# Reshaping a minibinder for a DinB-like protein, from Met52→Leu onward

On the surface of this DinB-like domain-containing protein, a loop carrying methionine, proline and phenylalanine lies beside the aromatic side chains of a helix. Charged residues border this oily patch, which an 84-residue minibinder covers.

Target sequence: MLRMVDIIHHRESIFEQLRKLDADKKPEFGVMTPQHMVEHLAYVVRFSNGKLPQKLHYRDEKAEKFKQYTIYTDRELMPGFKAPMLGDEPARLVHTDINAALANLHQELEDFDAFFANMPDAKPVSPTLGELDYKEWVIFHNKHFKHHLKQFGLA

Starting binder: GDSALEILRRAYERASARIPEEYRAKLRQAYLMYVDFLERVGDDFEVTEDEMEGALFEFLAELDPSASSETKAFIAARVPDLYI

A model of the two together, with the target as the first chain:
């Protein structure tokens, strides 16, 4: 059985699929290219690995409701809501091609592992969910990666 | 302003009037799942009717990946690029 529930701990499987993804593949929904999607995933991983600390963008009560829904139910990420820090357009690409973007994403995930290995009690802030510990970040990233893999027919 | 639940209802009614009839049941399913979401997390989001309609179509695309290419193009033109 495919381990889509624990993508972060079985990440090499998704990199095998992503390396085969046609860089010009049209998304099932939205306007992202495959490279935009890969760079977006890496950007969000940086919230949790110490490299791009975030502030909470919601009131505490709203963030707690979002955290309970997102982390503590079996529901997938709900489409249709733009995170408050994101614009209407995909962010500008910073890597020369999708392979460079994939290498960067892999590095951000390794830095995530190293960050929590060195600081196991850290609680980096999610901009919408508030402080999350290691296990909560893994749950979020699993759902976030799955959402974007579905966008390209890979989940 | 209007609550996200009110905007969702208007977006659903507009989408339902415009979508091919064979997809109306799945659109209703997406709508009801969104109602459940907003009831759990609260409905105090700033969102437009266009954004909410796009979210419903994104859900519809996830619910029926086997849709014809014509239907997928119709849906894709209406799904905003939402980054969580």
């Amino acid at each position: 059985m495919l381990r889509m529930v624990d993508i972060i701990h079985h990440r090499e499987s998704i990199f095998e699929q992503l390396r085969k993804l046609d860089a010009d593949k049209k998304p099932e929904f939205g306007v992202m290219t495959p490279q935009h999607m890969v760079e977006h995933l890496a950007y969000v991983v940086r919230f949790s690995n110490g490299k791009l600390p975030q502030k909470l963008h919601y009131r505490d009560e709203k963030a707690e409701k979002f955290k309970q829904y997102t982390i503590y139910t079996d529901r997938e990420l709900m489409p249709g809501f733009k995170a408050p820090m994101l614009g209407d357009e995909p962010a500008r690409l910073v890597h020369t091609d999708i392979n460079a973007a994939l290498a960067n994403l892999h590095q951000e995930l390794e830095d995530f592992d190293a960050f929590f290995a060195n600081m196991p009690d850290a609680k980096p802030v999610s901009p919408t969910l508030g402080e999350l510990d290691y296990k909560e970040w893994v749950i979020f990233h699993n759902k976030h990666f799955k959402h974007h893999l579905k966008q390209f027919g890979l989940a | 302003g209007d609550s996200a639940l009110e905007i969702l209802r208007r977006a659903y009614e507009r989408a339902s009037a415009r979508i091919p009839e064979e997809y109306r049941a799945k659109l209703r399913q997406a709508y009801l799942m969104y109602v459940d979401f907003l009831e759990r997390v609260g409905d105090d989001f700033e969102v437009t009717e266009d954004e909410m309609e796009g979210a419903l179509f994104e859900f519809l695309a996830e619910l029926d990946p086997s849709a014809s290419s014509e239907t997928k193009a119709f849906i894709a033109a209406r799904v905003p690029d939402l980054y969580i």

The binder's second helix meets target Phe66, Tyr69, Met78 and Phe81, while its third reaches across to target Phe29 and Pro79. All structures and binding outcomes here are computed, not measured. Each variant is built on and compared with the current lead, the best design so far.

## Met52→Leu

Would Met52→Leu be a step backward? No, the prediction is more like standing still. In the binder's third helix, Met52 rests against target Phe81, whereas leucine finds no consistent partner. That contact appears dispensable here, and the starting design remains the current lead.

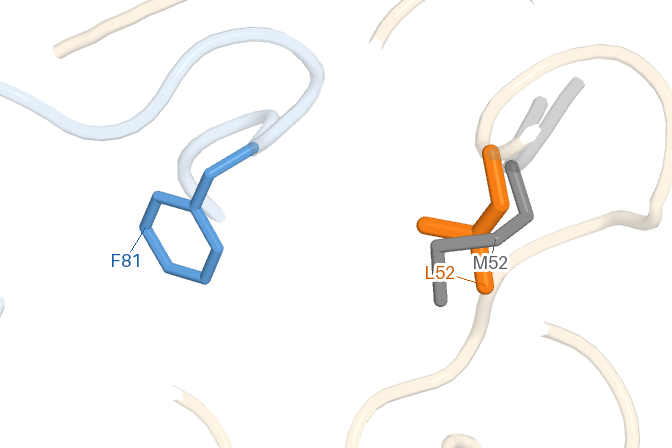
Met52→Leu beside target Phe81, with the old side chain gray, the new one orange and the target blue. In every panel, a dashed line is a polar contact in that particular model; some don't hold up in repeat predictions, and the text doesn't count them.

## Phe37→Leu

Does Phe37→Leu leave the target more firmly bound? No, far less firmly, according to the prediction. From the second helix, binder Phe37 nestles among target Phe66, Tyr69, Met78 and Phe81. With leucine, the binder cannot be placed reliably, perhaps because a smaller, nonaromatic side chain cannot span that cluster. Phe37 stays.

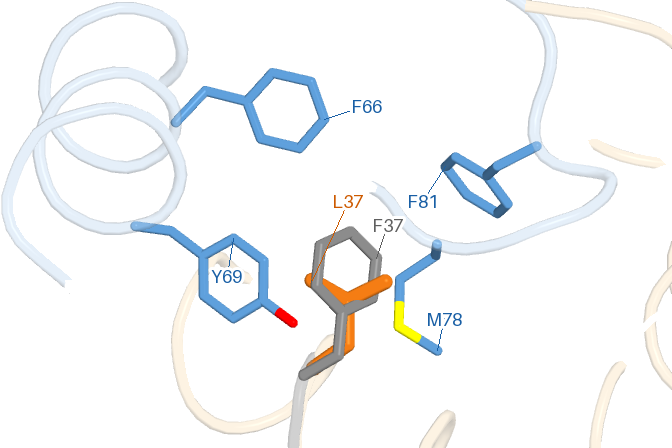
Phe37→Leu among target Phe66, Tyr69, Met78 and Phe81.

## Glu58→Val

How does Glu58→Val affect the thermodynamic favorability of binding? It is predicted to go up. The third-helix glutamate lies against target Phe29 and Pro79, and valine keeps both while adding Gly80. A nonpolar side chain probably suits these neighbors better than a charge that must shed water. Binder Tyr83 also gains contact with target Lys82 and Asp88. This variant becomes the current lead.

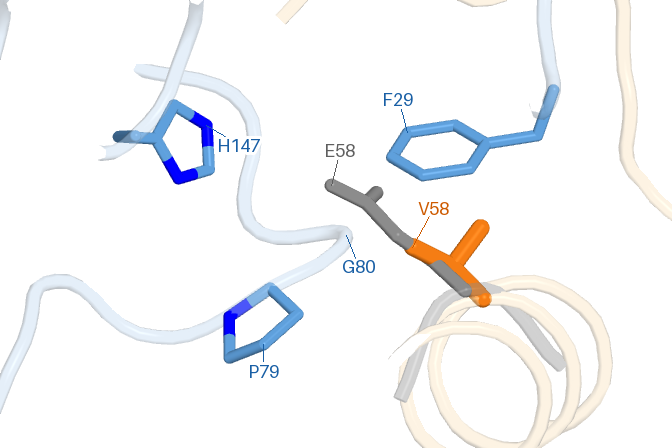
Glu58→Val with target Phe29, Pro79, Gly80 and His147.

## Ile84→Val

Is Ile84→Val a setback? No, predicted binding hardly moves. The binder's terminal isoleucine touches target Lys82, while the shorter valine has no lasting contact, suggesting that this touch contributes little. Ile84 stays.

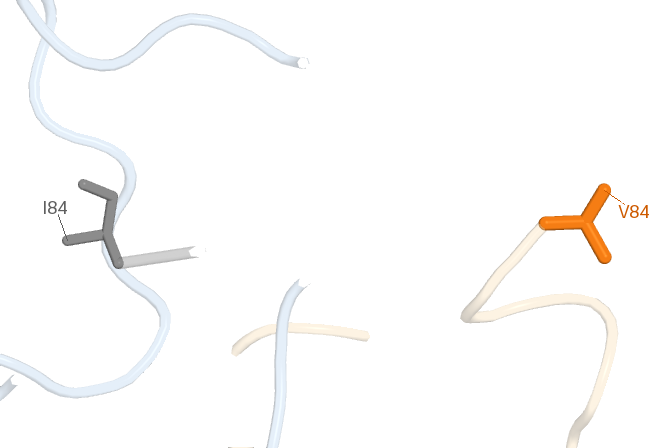
Ile84→Val, with the old binder laid onto the new pose and no target residue near enough to draw.

## Phe37→Ile, Glu62→Asp and Ile84→Val

Do Phe37→Ile, Glu62→Asp and Ile84→Val together tighten the hold? No, the predicted hold is far weaker. Beforehand, binder Phe37 fills the aromatic cluster, Glu62 in the third helix forms a salt bridge with target Lys150, and Ile84 meets target Lys82. Afterward, there is no trustworthy pose to inspect. Losing the ring is a likely cause, given Phe37→Leu, but this variant cannot separate the three substitutions. None is kept.

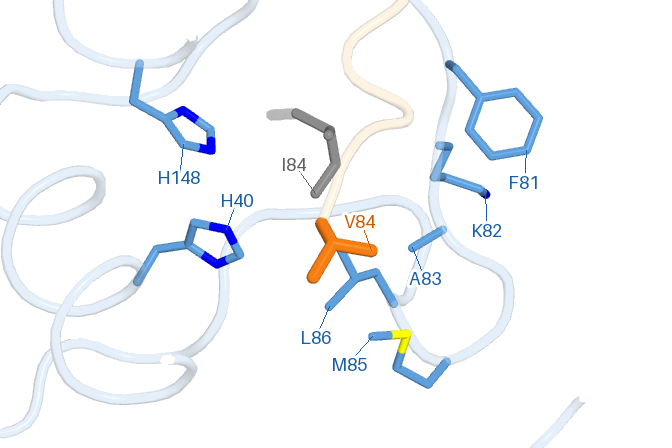
Ile84→Val, with the variant laid onto the earlier pose near target His40, Phe81, Lys82 and Ala83.

## Phe37→Tyr

What does Phe37→Tyr do to the favorability of binding? It goes down in the prediction. Tyrosine still reaches target Tyr69, Met78 and Phe81 but loses Phe66. Its ring may explain why it fares better than leucine, while its hydroxyl may be awkward in such an oily space. The current lead keeps phenylalanine.

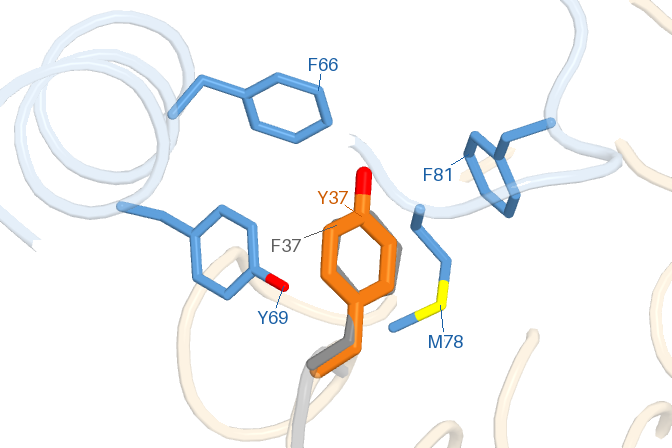
Phe37→Tyr among target Phe66, Tyr69, Met78 and Phe81.

## Leu38→Phe, Glu51→Thr and Leu82→Ser

Would Leu38→Phe, Glu51→Thr and Leu82→Ser set the binder back? No, they are a predicted step forward. In the second helix, Phe38 reaches target Phe81, where leucine had no stable contact. Binder position 51, in the third helix, has no regular partner before or after. In the binder's tail, Leu82's backbone hydrogen bond to target Val31 gives way to a glancing touch from serine.

Aromatic packing is a plausible benefit, but the pose also shifts, and no single substitution can take the credit. All three enter the current lead.

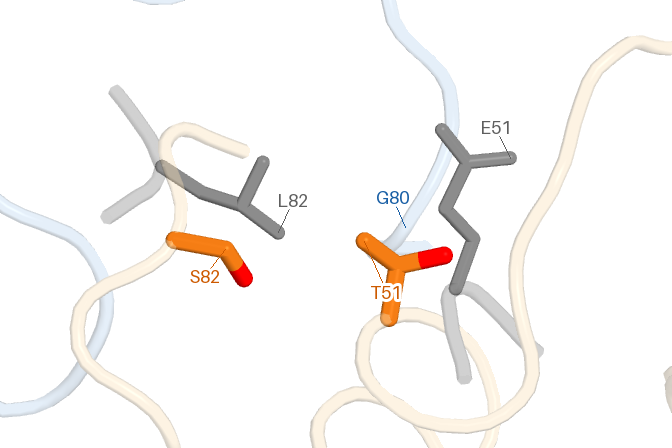
Leu82→Ser and Glu51→Thr, shown with target Gly80.

## Phe38→Val

Is the target held more firmly after Phe38→Val? No, the modelled grip loosens. Valine loses the ring's contact with target Phe81, probably because it is too short. Binder Met52 now touches that residue, but apparently cannot make up the difference. Phe38 stays.

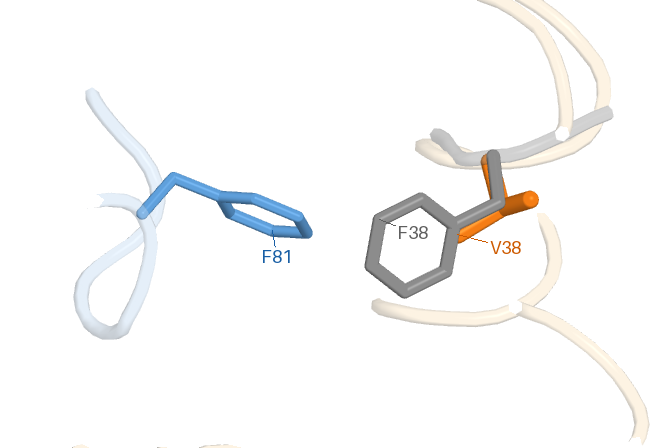
Phe38→Val beside target Phe81.

## Val58→Glu, Phe59→Leu and Ser82→Phe

How does favorability respond to Val58→Glu, Phe59→Leu and Ser82→Phe? It is essentially unaffected in the prediction. Binder position 58 keeps target Phe29 and Pro79, while neighboring position 59 keeps Pro79 but loses Met78. Binder position 82 trades a faint touch on target Val31 for one on Asp88. Since glutamate was the poorer choice at 58 earlier, the other substitutions may offset its return. None is carried forward.

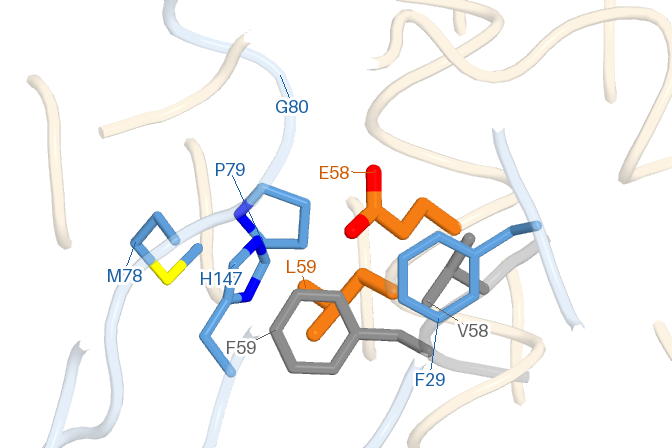
Val58→Glu and Phe59→Leu with target Phe29, Met78, Pro79, Gly80 and His147.

## Glu70→Phe

Does the binder lose ground with Glu70→Phe? No, it is predicted to gain. Neither side chain at this fourth-helix position makes a persistent target contact. Elsewhere, binder Ile75 gains target Phe29, binder Pro80 meets target Phe81, and binder Ala76 forms a backbone hydrogen bond with target Gly30. The effect may be indirect, through how the helix and tail settle, though the contacts do not show why. Phe70 joins the current lead.

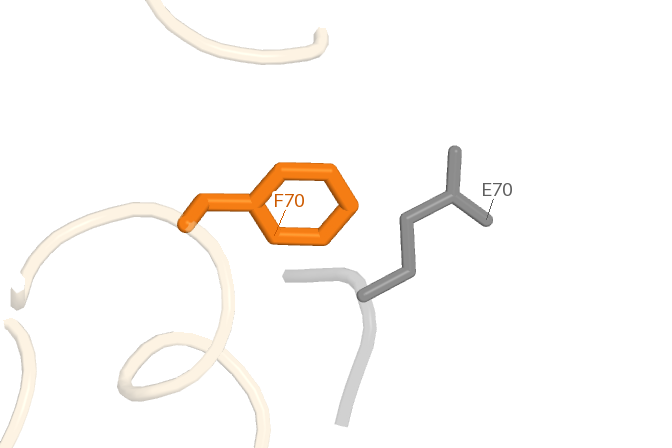
Glu70→Phe, with the old binder laid onto the new pose and no target residue within drawing range.

## Ser82→Arg

Does Ser82→Arg secure the target more firmly? No, about as firmly, by the prediction. Serine only grazes the target. Arginine lies against target Met32, His40, Glu89 and Pro90 and hydrogen-bonds to the backbone from Gly87 to Glu89. The cost of ordering and dehydrating a long, charged side chain may cancel these gains. Ser82 stays.

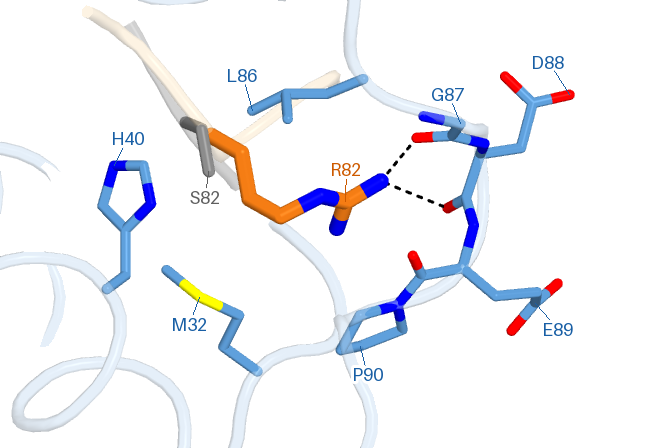
Ser82→Arg with target Met32, His40 and Leu86 through Pro90.

## Ser82→Tyr

Does Ser82→Tyr change how favorable binding is? The computed outcome is about the same. Like serine, tyrosine makes only light contact, brushing target His40, Phe81 and His148. The extra bulk seems to find no useful seat, and the current lead stands.

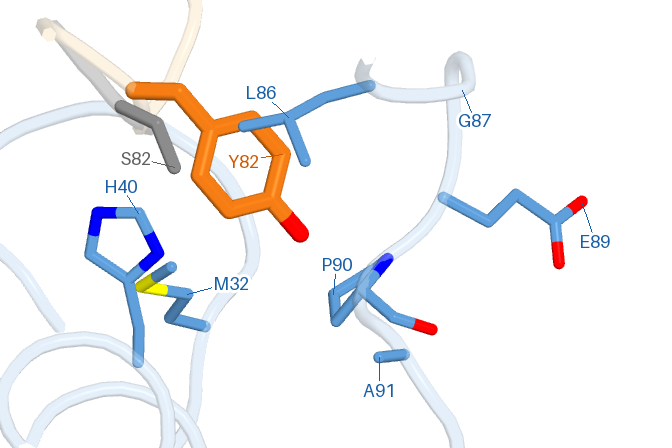
Ser82→Tyr with target Met32, His40, Leu86 and nearby loop residues.

## Phe38→Leu, Ser68→Lys and Ser82→Tyr

Would Phe38→Leu, Ser68→Lys and Ser82→Tyr be a backward step? No, predicted binding stays level. Leucine keeps the contact with target Phe81 this time, and Lys68 gives a previously unengaged fourth-helix position a salt bridge to target Glu28. Where serine only skimmed the surface, binder Tyr82 settles against target Met32, His40 and Leu86. Gains may balance losses, or leucine may suffice at 38 in this pose. None is kept.

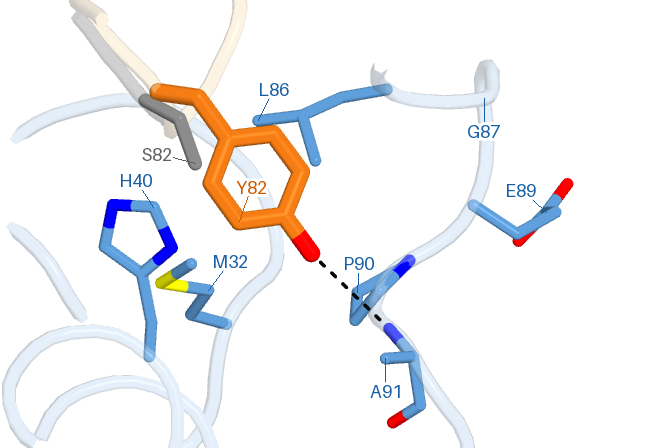
Ser82→Tyr near target Met32, His40, Leu86 and Ala91.

## Phe59→Val

Does Phe59→Val give a firmer hold? Yes, the prediction is firmer. The smaller third-helix residue keeps target Pro79 and releases Met78. Meanwhile, binder Met33 picks up target Met78, binder Tyr34 reaches target Pro79, and binder Arg40 meets target Arg75. Removing the ring may let the second helix settle closer, outweighing a lost salt bridge between binder Asp44 and target Lys62. Val59 enters the current lead.

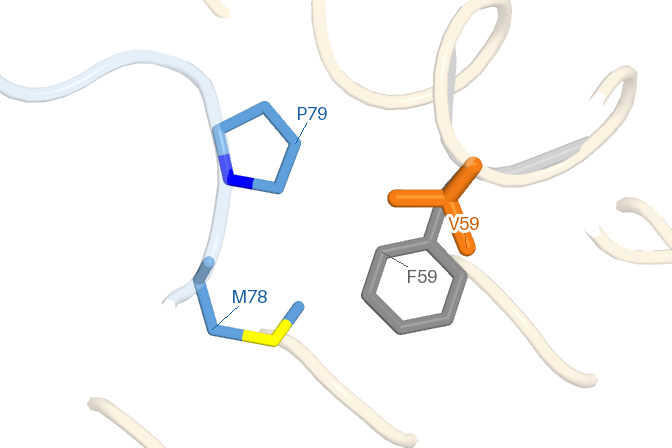
Phe59→Val beside target Met78 and Pro79.

## Ala77→Asp

How is favorability affected by Ala77→Asp? The prediction shows little change. Both residues, in the loop after the binder's fourth helix, only brush target Val31, so the new charge probably stays in water. Ala77 is retained.

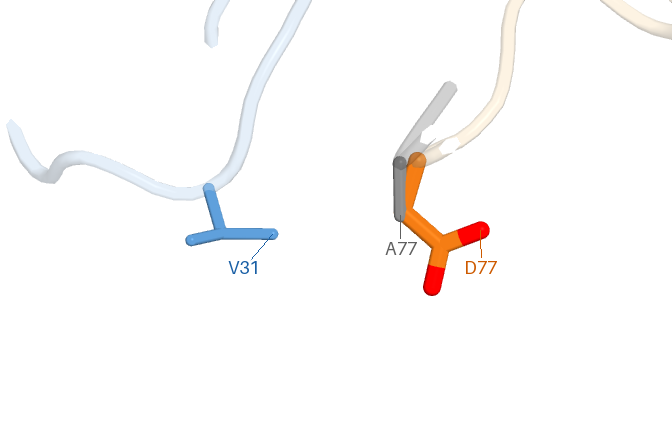
Ala77→Asp beside target Val31.

## Ile84→Val in a changed background

Is Ile84→Val a step backward in the present design? No, it is a predicted standstill. Isoleucine now touches target Phe66, Ala83 and Thr128. Valine keeps Ala83, adds target residues including Val44, Phe47 and Leu86, and makes a backbone hydrogen bond to Thr128. These richer contacts do not explain the flat result. Ile84 stays.

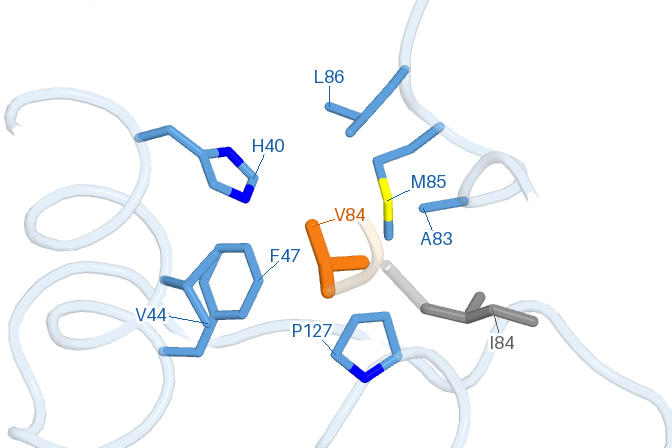
Ile84→Val, with the old binder laid onto the new pose near target Val44, Phe47, Ala83 and Leu86.

## Ile75→Lys

Is the target bound more tightly with Ile75→Lys? No, it is expected to be held about as tightly. This fourth-helix position exchanges packing against target Phe29 for a salt bridge with target Glu28. Exposed ion pairs compete with water, so the trade may be roughly even. Ile75 stays.

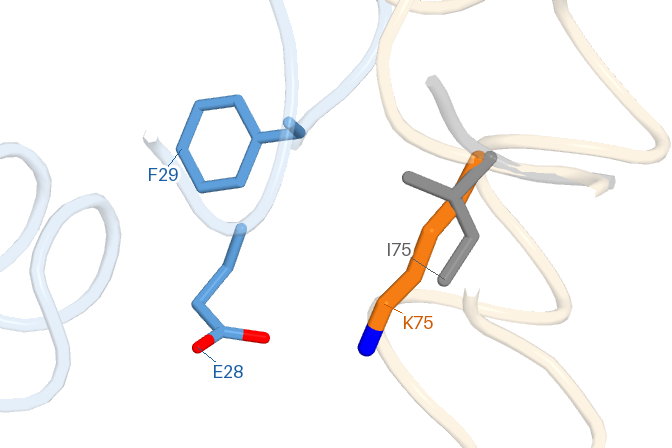
Ile75→Lys with target Glu28 and Phe29.

## What this target wants from a binder

The best design carries Leu38→Phe, Glu51→Thr, Glu58→Val, Phe59→Val, Glu70→Phe and Leu82→Ser. Its predicted binding is far better than the starting binder's, and its interface is modelled with confidence.

Final binder: GDSALEILRRAYERASARIPEEYRAKLRQAYLMYVDFFERVGDDFEVTEDTMEGALFVVLAELDPSASSFTKAFIAARVPDSYI

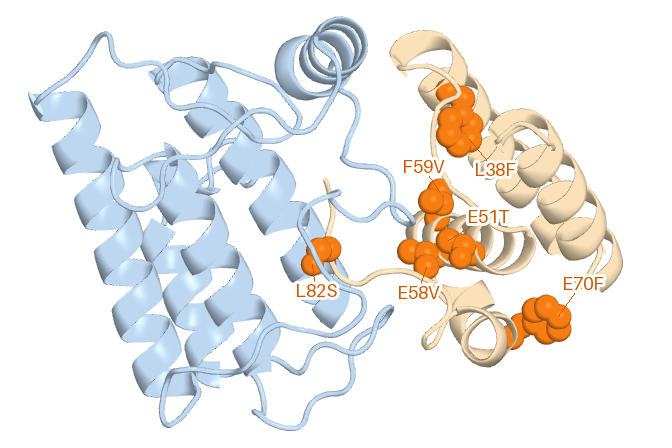
The final complex, with the target pale blue, the binder pale orange and the substituted side chains as orange spheres.

Above all, the predictions favor phenylalanine at binder position 37, set among target Phe66, Tyr69, Met78 and Phe81. Next door, position 38 appears to need a hydrophobic side chain long enough to reach target Phe81: phenylalanine serves, and leucine may too. Binder Tyr34, Val41 and Phe45 extend this core, while Asp36 and Asp44 pair with target Arg75 and Arg59, though none of these was varied.

Facing target Pro79, the predictions favor compact, nonpolar valines at binder positions 58 and 59. They also favor Phe70, despite its lack of direct contact. Binder positions 52, 75, 77, 82 and 84 tolerate the single substitutions tried, without predicted benefit.

The changes to avoid are an aliphatic residue or an added hydroxyl at 37, and a side chain as short as valine at 38. Extra tail contacts and salt bridges at the rim bring no clear predicted gain, so the fit around the target's oily patch deserves attention first.